# Residue replacements in a minibinder against a winged helix DNA-binding protein

The target was a winged helix DNA-binding protein from Eubacteriales.

Target sequence: MDRKTLQIINASNHSIIKLRGVYADWSRRHNINYNEMLVLYTIRENGYCTQKQVCDNYLLPRQTIHNVISRMREQGYLILEPEKGEGREKAFVLTEKGRKYAETFFCSLASIEEASVKRFGYEKIQMLTELMKEYQEILASCVEQEAGGSRDGNKQ

Starting binder sequence: SKLKEELDEFYEEQVKKFKLSEEEKKELKKKLDELLKEAEEKFKEDPNAKYAFLSFEFKKGDKTLYSYPLISREGVVRMTAHLVKN

The two are predicted to dock like this:
Amino acid sequence: MDRKTLQIINASNHSIIKLRGVYADWSRRHNINYNEMLVLYTIRENGYCTQKQVCDNYLLPRQTIHNVISRMREQGYLILEPEKGEGREKAFVLTEKGRKYAETFFCSLASIEEASVKRFGYEKIQMLTELMKEYQEILASCVEQEAGGSRDGNKQ
Amino acid sequence: SKLKEELDEFYEEQVKKFKLSEEEKKELKKKLDELLKEAEEKFKEDPNAKYAFLSFEFKKGDKTLYSYPLISREGVVRMTAHLVKN
């Protein structure tokens, strides 16, 4: 890998880390755990969540999400929905307390993101989203190829 | 309004997707009208609010359709729903 290519990759990684850091700083100021955010995003998207959905969508360890969901249940934010889910996966929905908790988070964040996108530009954020998705898929494929080769590749 | 138009489109999508009975159509319409009123009241109560995050529930037989719409003054930002088999 030549020096110019390495510098571009390093700058890209640094930018991703800093962008995530802005969200992390916002979360800290609002006393919300980042993994709780991801659970709430999943429920907003689907109307419910399962551990599998959250773990698969965000590439997170099962035990981490289990602990977050358990804590949110103890706080009265989530309730088990026995009539939802697929197979062995339990589905969770918001209580009214959980909805009110999520509301302060989502409404504040949406306002900040709207203001940011208006200044940045709709076409730019759309392009950024498409490029990030494409690169993530390629990088994940390359990680999978390395894992297959590095795992002592059973020839059978 | 844009919000009402988008909720009417959502209504038509659910009627078609789940082949709702006439009684179910009336109940869904009632629930969506209630959602519209709730959103309008929240924005009226807080003139500075840009968004509302609401809950929506509709039962079809032994299945339930849940949604947590994020709504702006100009329309529905996000509203999805899934029926879960019982």
């Amino acid at each position: 890998m030549d020096r110019k290519t390495l510098q571009i990759i390093n700058a890209s990684n640094h930018s991703i880390i800093k962008l995530r850091g802005v969200y992390a700083d916002w979360s800290r100021r609002h006393n919300i755990n980042y993994n709780e955010m991801l659970v709430l995003y999943t429920i907003r998207e689907n109307g419910y969540c399962t551990q599998k959905q959250v773990c698969d969508n965000y590439l997170l360890p099962r035990q981490t999400i289990h602990n977050v969901i358990s804590r949110m249940r103890e706080q009265g934010y989530l309730i088990l929905e026995p009539e939802k889910g697929e197979g062995r996966e339990k589905a969770f929905v918001l209580t009214e307390k959980g909805r009110k908790y999520a509301e302060t988070f989502f409404c504040s964040l949406a306002s900040i993101e709207e203001a940011s996108v208006k200044r940045f530009g709709y076409e730019k954020i759309q392009m950024l989203t498409e490029l990030m998705k494409e690169y993530q898929e390629i990088l994940a494929s390359c990680v999978e190829q390395e894992a297959g080769g590095s795992r002592d590749g059973n020839k059978q | 309004s844009k919000l009402k138009e988008e909720l009417d489109e959502f209504y038509e999508e659910q009627v078609k997707k789940f082949k709702l009975s006439e009684e179910e159509k009336k109940e869904l319409k009632k629930k969506l009208d209630e959602l519209l009123k709730e959103a309008e009241e929240k924005f009226k109560e807080d003139p500075n609010a840009k968004y509302a995050f609401l809950s929506f529930e509709f039962k079809k037989g032994d299945k339930t359709l849940y949604s947590y719409p994020l709504i702006s003054r100009e329309g529905v930002v996000r509203m999805t729903a899934h029926l879960v088999k019982n």

All structures and outcomes came from computational prediction rather than measurement.

## Phe53 to Met

Changing binder Phe53 to Met was predicted to help binding. On the first strand, both residues packed against target Ala102, Glu103 and Phe106 and hydrogen-bonded through the backbone to Arg99. Methionine gave up packing on target Arg44, Leu94 and Arg99 but added a backbone hydrogen bond to Glu103, perhaps because its flexibility let the strand settle better. This candidate became the baseline.

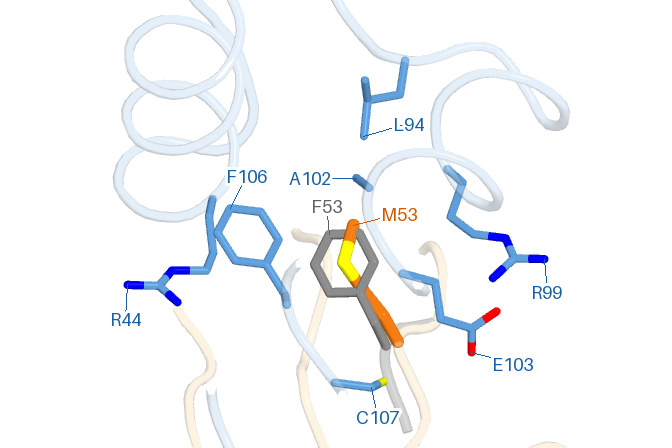
Phe53 to Met beside target Ala102, Glu103 and Phe106, with the old side chain gray, the new one orange and target residues blue. Each close-up shows one of several predicted models, with close polar atoms joined by dashes; the text goes by what most predictions agree on, which may be fewer bonds.

## Ser55 to Asp and Ser67 to Asn

The predicted result of Ser55 to Asp with Ser67 to Asn was a large setback. The serines had only grazed target Arg99 and Gly47, respectively. The candidate could not be placed reliably, leaving the cause unexplained.

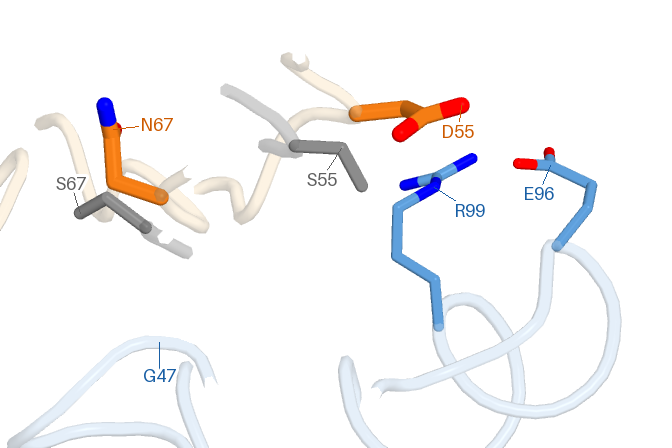
Ser55 to Asp and Ser67 to Asn near target Gly47, Glu96 and Arg99.

## Tyr51 to His and Met53 to Tyr

The model suggested that Tyr51 to His with Met53 to Tyr left affinity far below the baseline's. Binder Tyr51 had lain against target Cys107, Ala110 and Ser111 and hydrogen-bonded to Glu114. No dependable binding arrangement emerged, possibly because both of the strand's contacts with this helix were disturbed together.

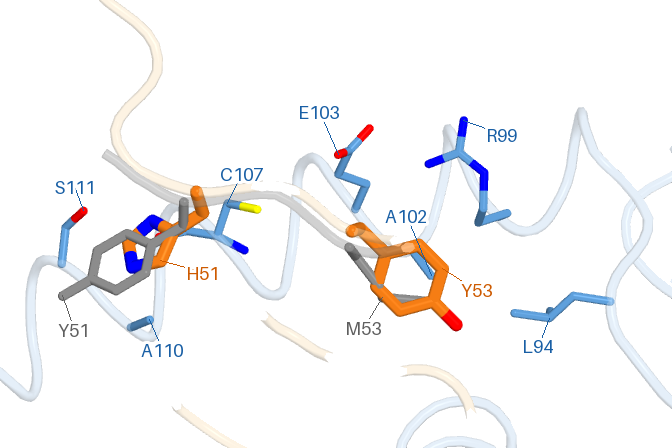
Tyr51 to His and Met53 to Tyr, overlaid on the earlier pose near target Glu103, Cys107 and Ala110.

## Leu70 to Phe, Arg78 to Gln and His82 to Arg

With Leu70 to Phe, Arg78 to Gln and His82 to Arg, binding was expected to be stronger. On the fourth strand, phenylalanine packed against target Phe106, Cys107 and Ala110, which leucine had scarcely reached, and against Arg44. Glutamine surrendered a salt bridge to target Glu45 but exchanged like-charge proximity to Arg44 for a hydrogen bond. In a loop, arginine turned a glancing contact with target Asn46 into packing and a hydrogen bond. Any could have contributed, and all entered the baseline.

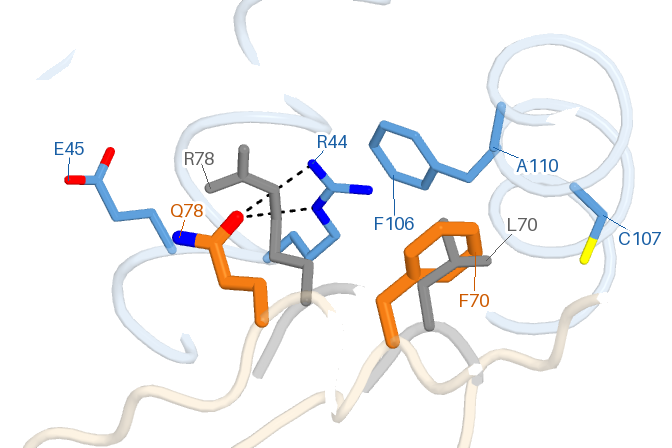
Leu70 to Phe and Arg78 to Gln beside target Arg44, Glu45 and Phe106.

## Tyr68 to Ser and Arg82 to Asp

The binder received Tyr68 to Ser and Arg82 to Asp, and its computed affinity fell sharply. The loop tyrosine had packed on target Ile43, Gly47 and Leu94 and hydrogen-bonded to the Leu94 backbone, whereas serine only brushed Leu94. Aspartate lost the hold on target Asn46. Both side chains were probably too short.

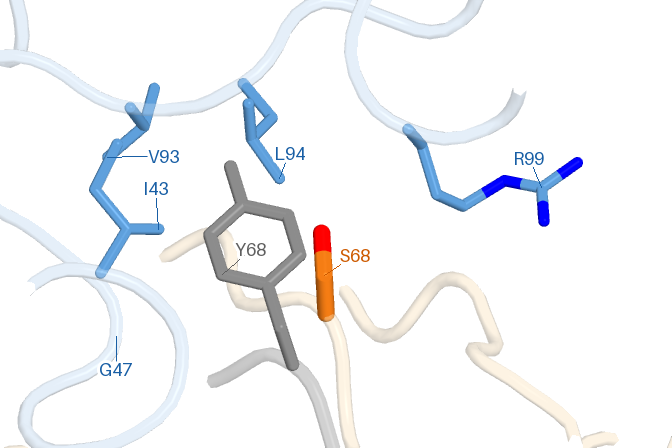
Tyr68 to Ser near target Ile43, Gly47 and Leu94.

## Tyr51 to Phe, Met53 to Tyr and Asp62 to Glu

Combining Tyr51 to Phe, Met53 to Tyr and Asp62 to Glu badly hurt predicted binding. Phenylalanine lacked the hydroxyl suited to bonding with target Glu114, and position 53 became bulkier, while binder Asp62 had made no lasting contact. The complex was too uncertain to assign blame.

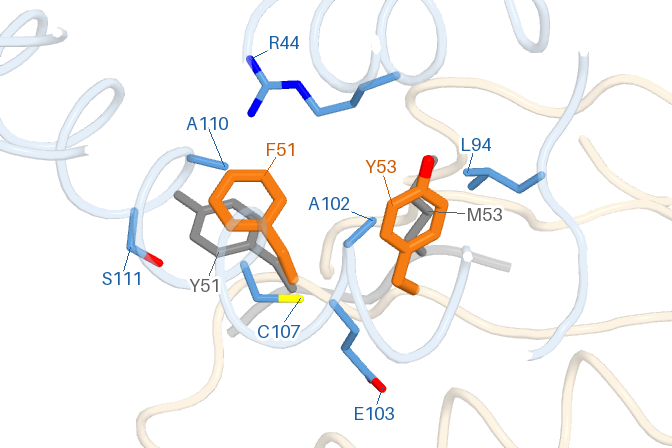
Tyr51 to Phe and Met53 to Tyr near target Ala102, Glu103 and Cys107.

## Tyr68 to Ile

Tyr68 to Ile alone amounted to a major predicted setback. Isoleucine touched target Arg99 instead of Ile43, Gly47 and Leu94, and the hydrogen bond disappeared. The binder shifted, and its Tyr66 lost target Gly47 and Glu81. Hydrophobicity alone apparently could not substitute for tyrosine's ring and hydroxyl.

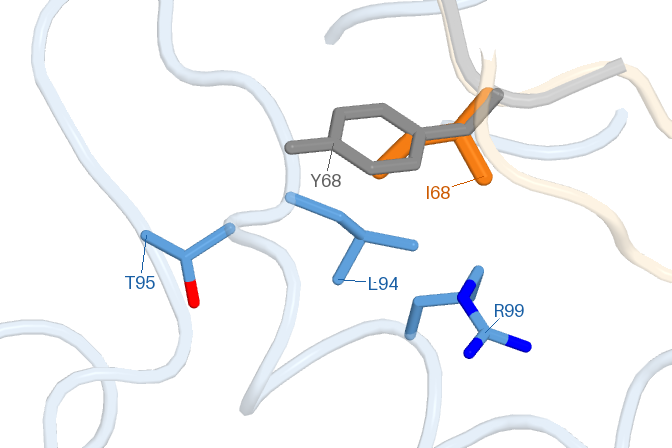
Tyr68 to Ile near target Leu94 and Arg99, with the old binder overlaid on the new pose.

## Lys42 to His and Lys85 to Thr

According to the model, Lys42 to His with Lys85 to Thr left affinity much lower. Binder Lys42, on the second helix, had formed a salt bridge with target Glu103, while Lys85 had skimmed target Lys84 and Arg88. Mostly neutral histidine would be a poor salt-bridge partner, although no trustworthy structure emerged to confirm this.

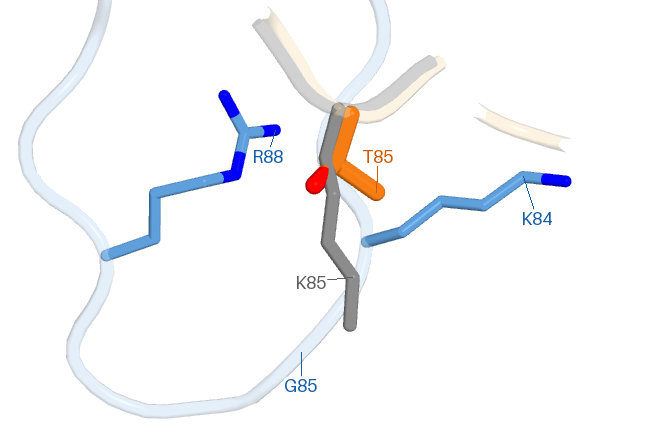
Lys85 to Thr, overlaid on the earlier pose near target Lys84 and Arg88.

## Lys50 to Arg and Phe70 to Ile

The candidate with Lys50 to Arg and Phe70 to Ile was expected to bind more weakly than the baseline. Arginine formed a salt bridge with target Glu114, which lysine had hardly touched. Isoleucine kept target Arg44 and Phe106 but lost Cys107 and Ala110, and that lost packing may have outweighed the new charge pair.

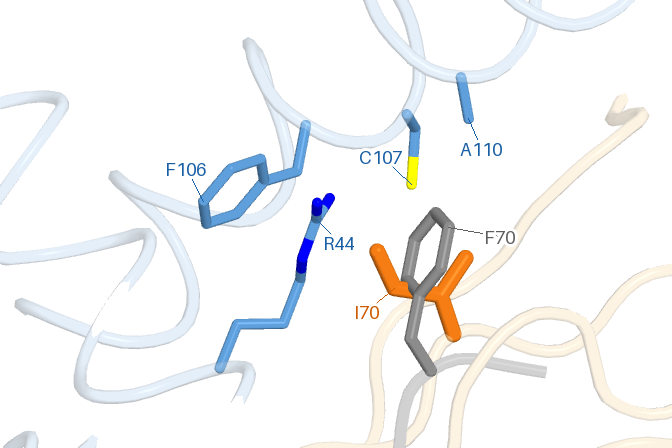
Phe70 to Ile beside target Arg44, Phe106, Cys107 and Ala110.

## Met53 to Tyr and Gln78 to Asn

With Met53 to Tyr and Gln78 to Asn, modelled affinity dropped steeply. Tyrosine added packing on target Leu94 and Arg99 but, like the original phenylalanine, lacked the backbone hydrogen bond to Glu103. The shorter asparagine bonded to the target's Arg44 backbone and lost Glu45. Binder Tyr66 also lost target Gly47 and Val93. Every Tyr53 candidate had fared poorly, suggesting an awkward fit, though each carried other replacements.

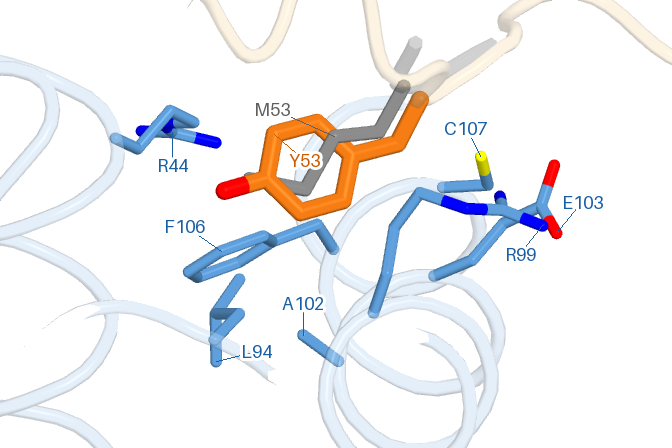
Met53 to Tyr among target Leu94, Arg99, Glu103 and Phe106.

## Tyr51 to Met

Changing Tyr51 to Met was predicted to hurt binding. Methionine kept target Cys107 but lost Ala110 and the hydrogen bond to Glu114. Binder Gln78 also lost its hydrogen bond to target Arg44. Tyrosine probably suited this site by combining a broad packing face with a polar tip.

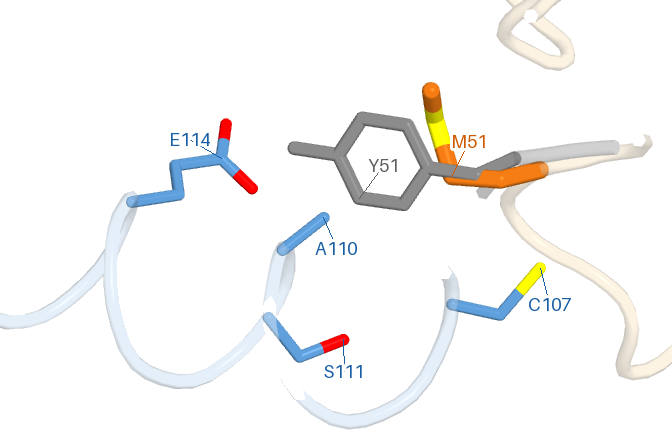
Tyr51 to Met near target Cys107, Ala110 and Glu114.

## Tyr66 to His and Gln78 to Tyr

Tyr66 to His with Gln78 to Tyr was roughly neutral in the prediction. On the third strand, histidine retained target Gly47 but lost Val93 and Glu81, including a hydrogen bond. The new tyrosine packed on target Arg44 without glutamine's hydrogen bond, and binder Arg82 released target Asn46. The contacts did not explain why these losses were tolerated. The baseline stayed unchanged.

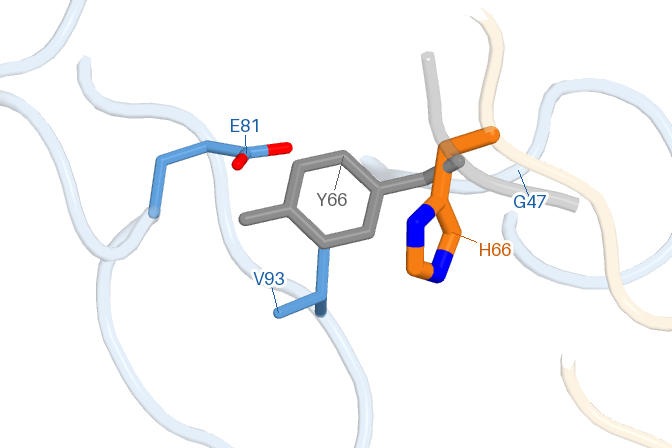
Tyr66 to His near target Gly47, Glu81 and Val93.

## Glu74 to Asp and Val84 to Ile

The model suggested that Glu74 to Asp with Val84 to Ile left affinity far higher. Neither acid at position 74 contacted the target consistently. In the terminal loop, isoleucine kept valine's packing on target Tyr48 and Glu81 and also reached Arg88 and Ala91, while binder Leu83 gained a backbone hydrogen bond to Tyr48. The extra methylene plausibly filled spare room, although it was not tested alone. Both replacements joined the baseline.

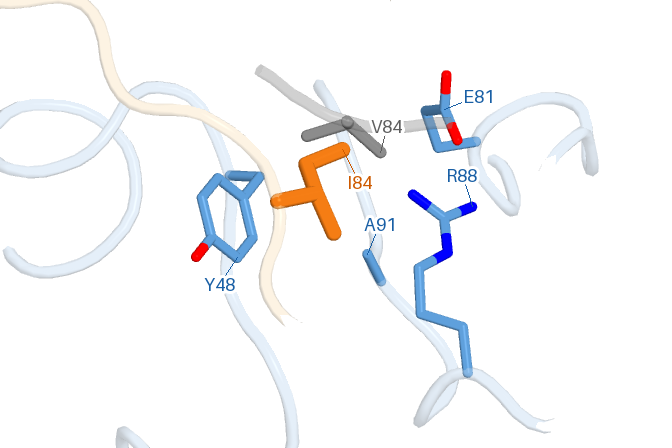
Val84 to Ile among target Tyr48, Glu81, Arg88 and Ala91.

## Phe10 to Tyr, Lys63 to Glu and Leu83 to Lys

Much weaker binding was expected with Phe10 to Tyr, Lys63 to Glu and Leu83 to Lys. Position 10 remained out of steady contact, and the new glutamate merely grazed target Lys84. Lysine at position 83 lost the backbone hydrogen bond to target Tyr48, while binder Gln78 and Arg82 lost their hydrogen bonds too, suggesting that the whole segment had loosened.

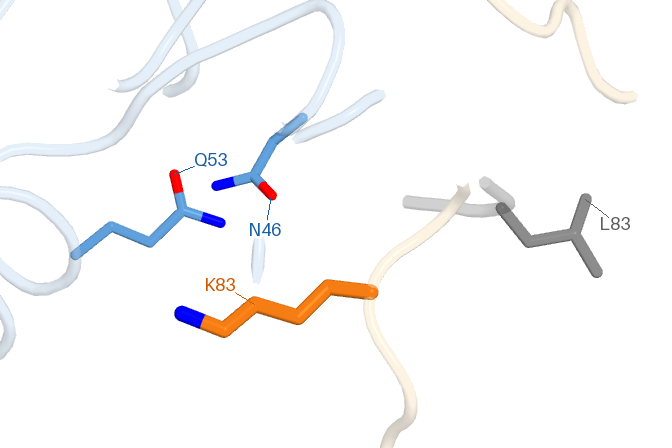
Leu83 to Lys near target Asn46 and Gln53, with the old binder overlaid on the new pose.

## Ser55 to Glu, Tyr66 to Phe and Phe70 to Ile

After Ser55 to Glu, Tyr66 to Phe and Phe70 to Ile, predicted affinity plunged. The replacements put an acid near target Arg99, removed the hydroxyl suited to Glu81 and shrank the group facing Phe106. As with the earlier acid at position 55, no reliable complex emerged, so their effects could not be separated.

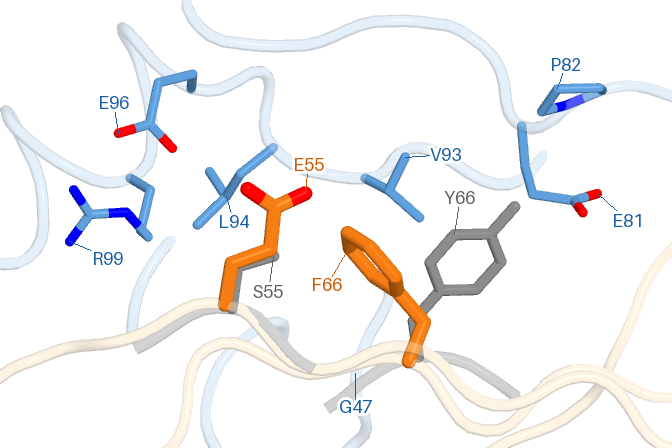
Tyr66 to Phe and Ser55 to Glu, overlaid on the earlier pose near target Glu81, Val93 and Arg99.

## Lys42 to Glu, Thr64 to Ser and Arg82 to Gln

Together, Lys42 to Glu, Thr64 to Ser and Arg82 to Gln greatly harmed predicted binding. The salt bridge with target Glu103 became a like-charge pairing, probably repulsive. Serine made only a faint new contact with target Glu81, glutamine lost arginine's grip on Asn46, and binder Leu83 lost its bond to target Tyr48.

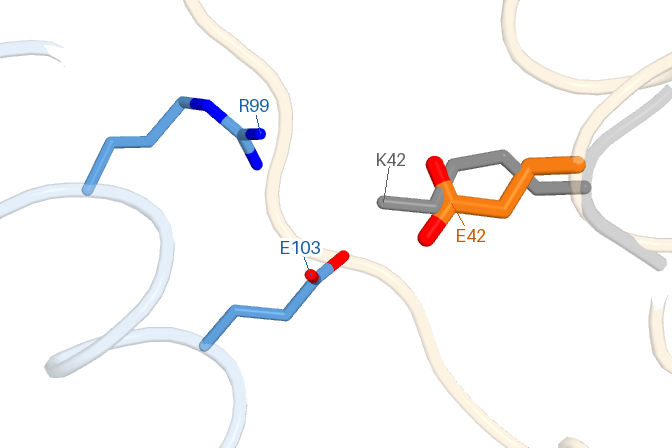
Lys42 to Glu near target Arg99 and Glu103.

## What the predictions favored

The best design carried Phe53 to Met, Leu70 to Phe, Glu74 to Asp, Arg78 to Gln, His82 to Arg and Val84 to Ile, and its predicted binding far exceeded the starting binder's.

Final sequence: SKLKEELDEFYEEQVKKFKLSEEEKKELKKKLDELLKEAEEKFKEDPNAKYAMLSFEFKKGDKTLYSYPFISRDGVVQMTARLIKN

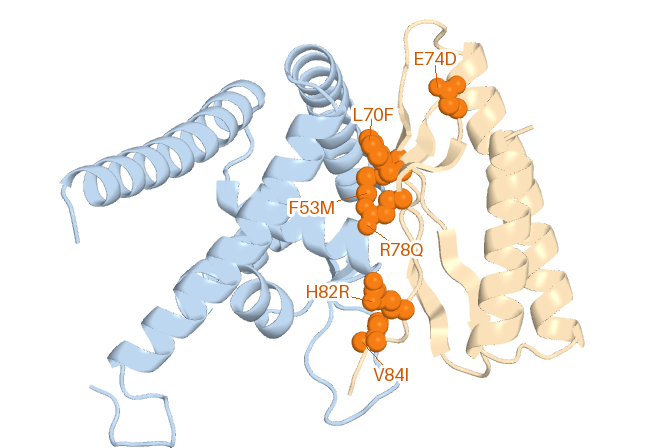
The final complex, with the target pale blue, the binder pale orange and side chains differing from the start as orange spheres.

Single replacements gave the clearest guidance. The predictions favored flexible methionine at binder position 53 against target Ala102, Glu103 and Phe106, and tyrosines that both packed and hydrogen-bonded at 51, facing target Cys107, Ala110 and Glu114, and at 68, facing target Ile43, Gly47 and Leu94.

Combined replacements pointed more tentatively to an aromatic ring at 70 against target Phe106, isoleucine at 84 beside target Tyr48, a positive charge at 42 opposite target Glu103, a neutral residue at 78 beside target Arg44, and arginine at 82 reaching target Asn46. Position 66 appeared more tolerant. The predictions argued against removing the rings at 51, 68 or 70 and, less firmly, against tyrosine at 53, lysine at 83 and acids at 42, 55 or 82.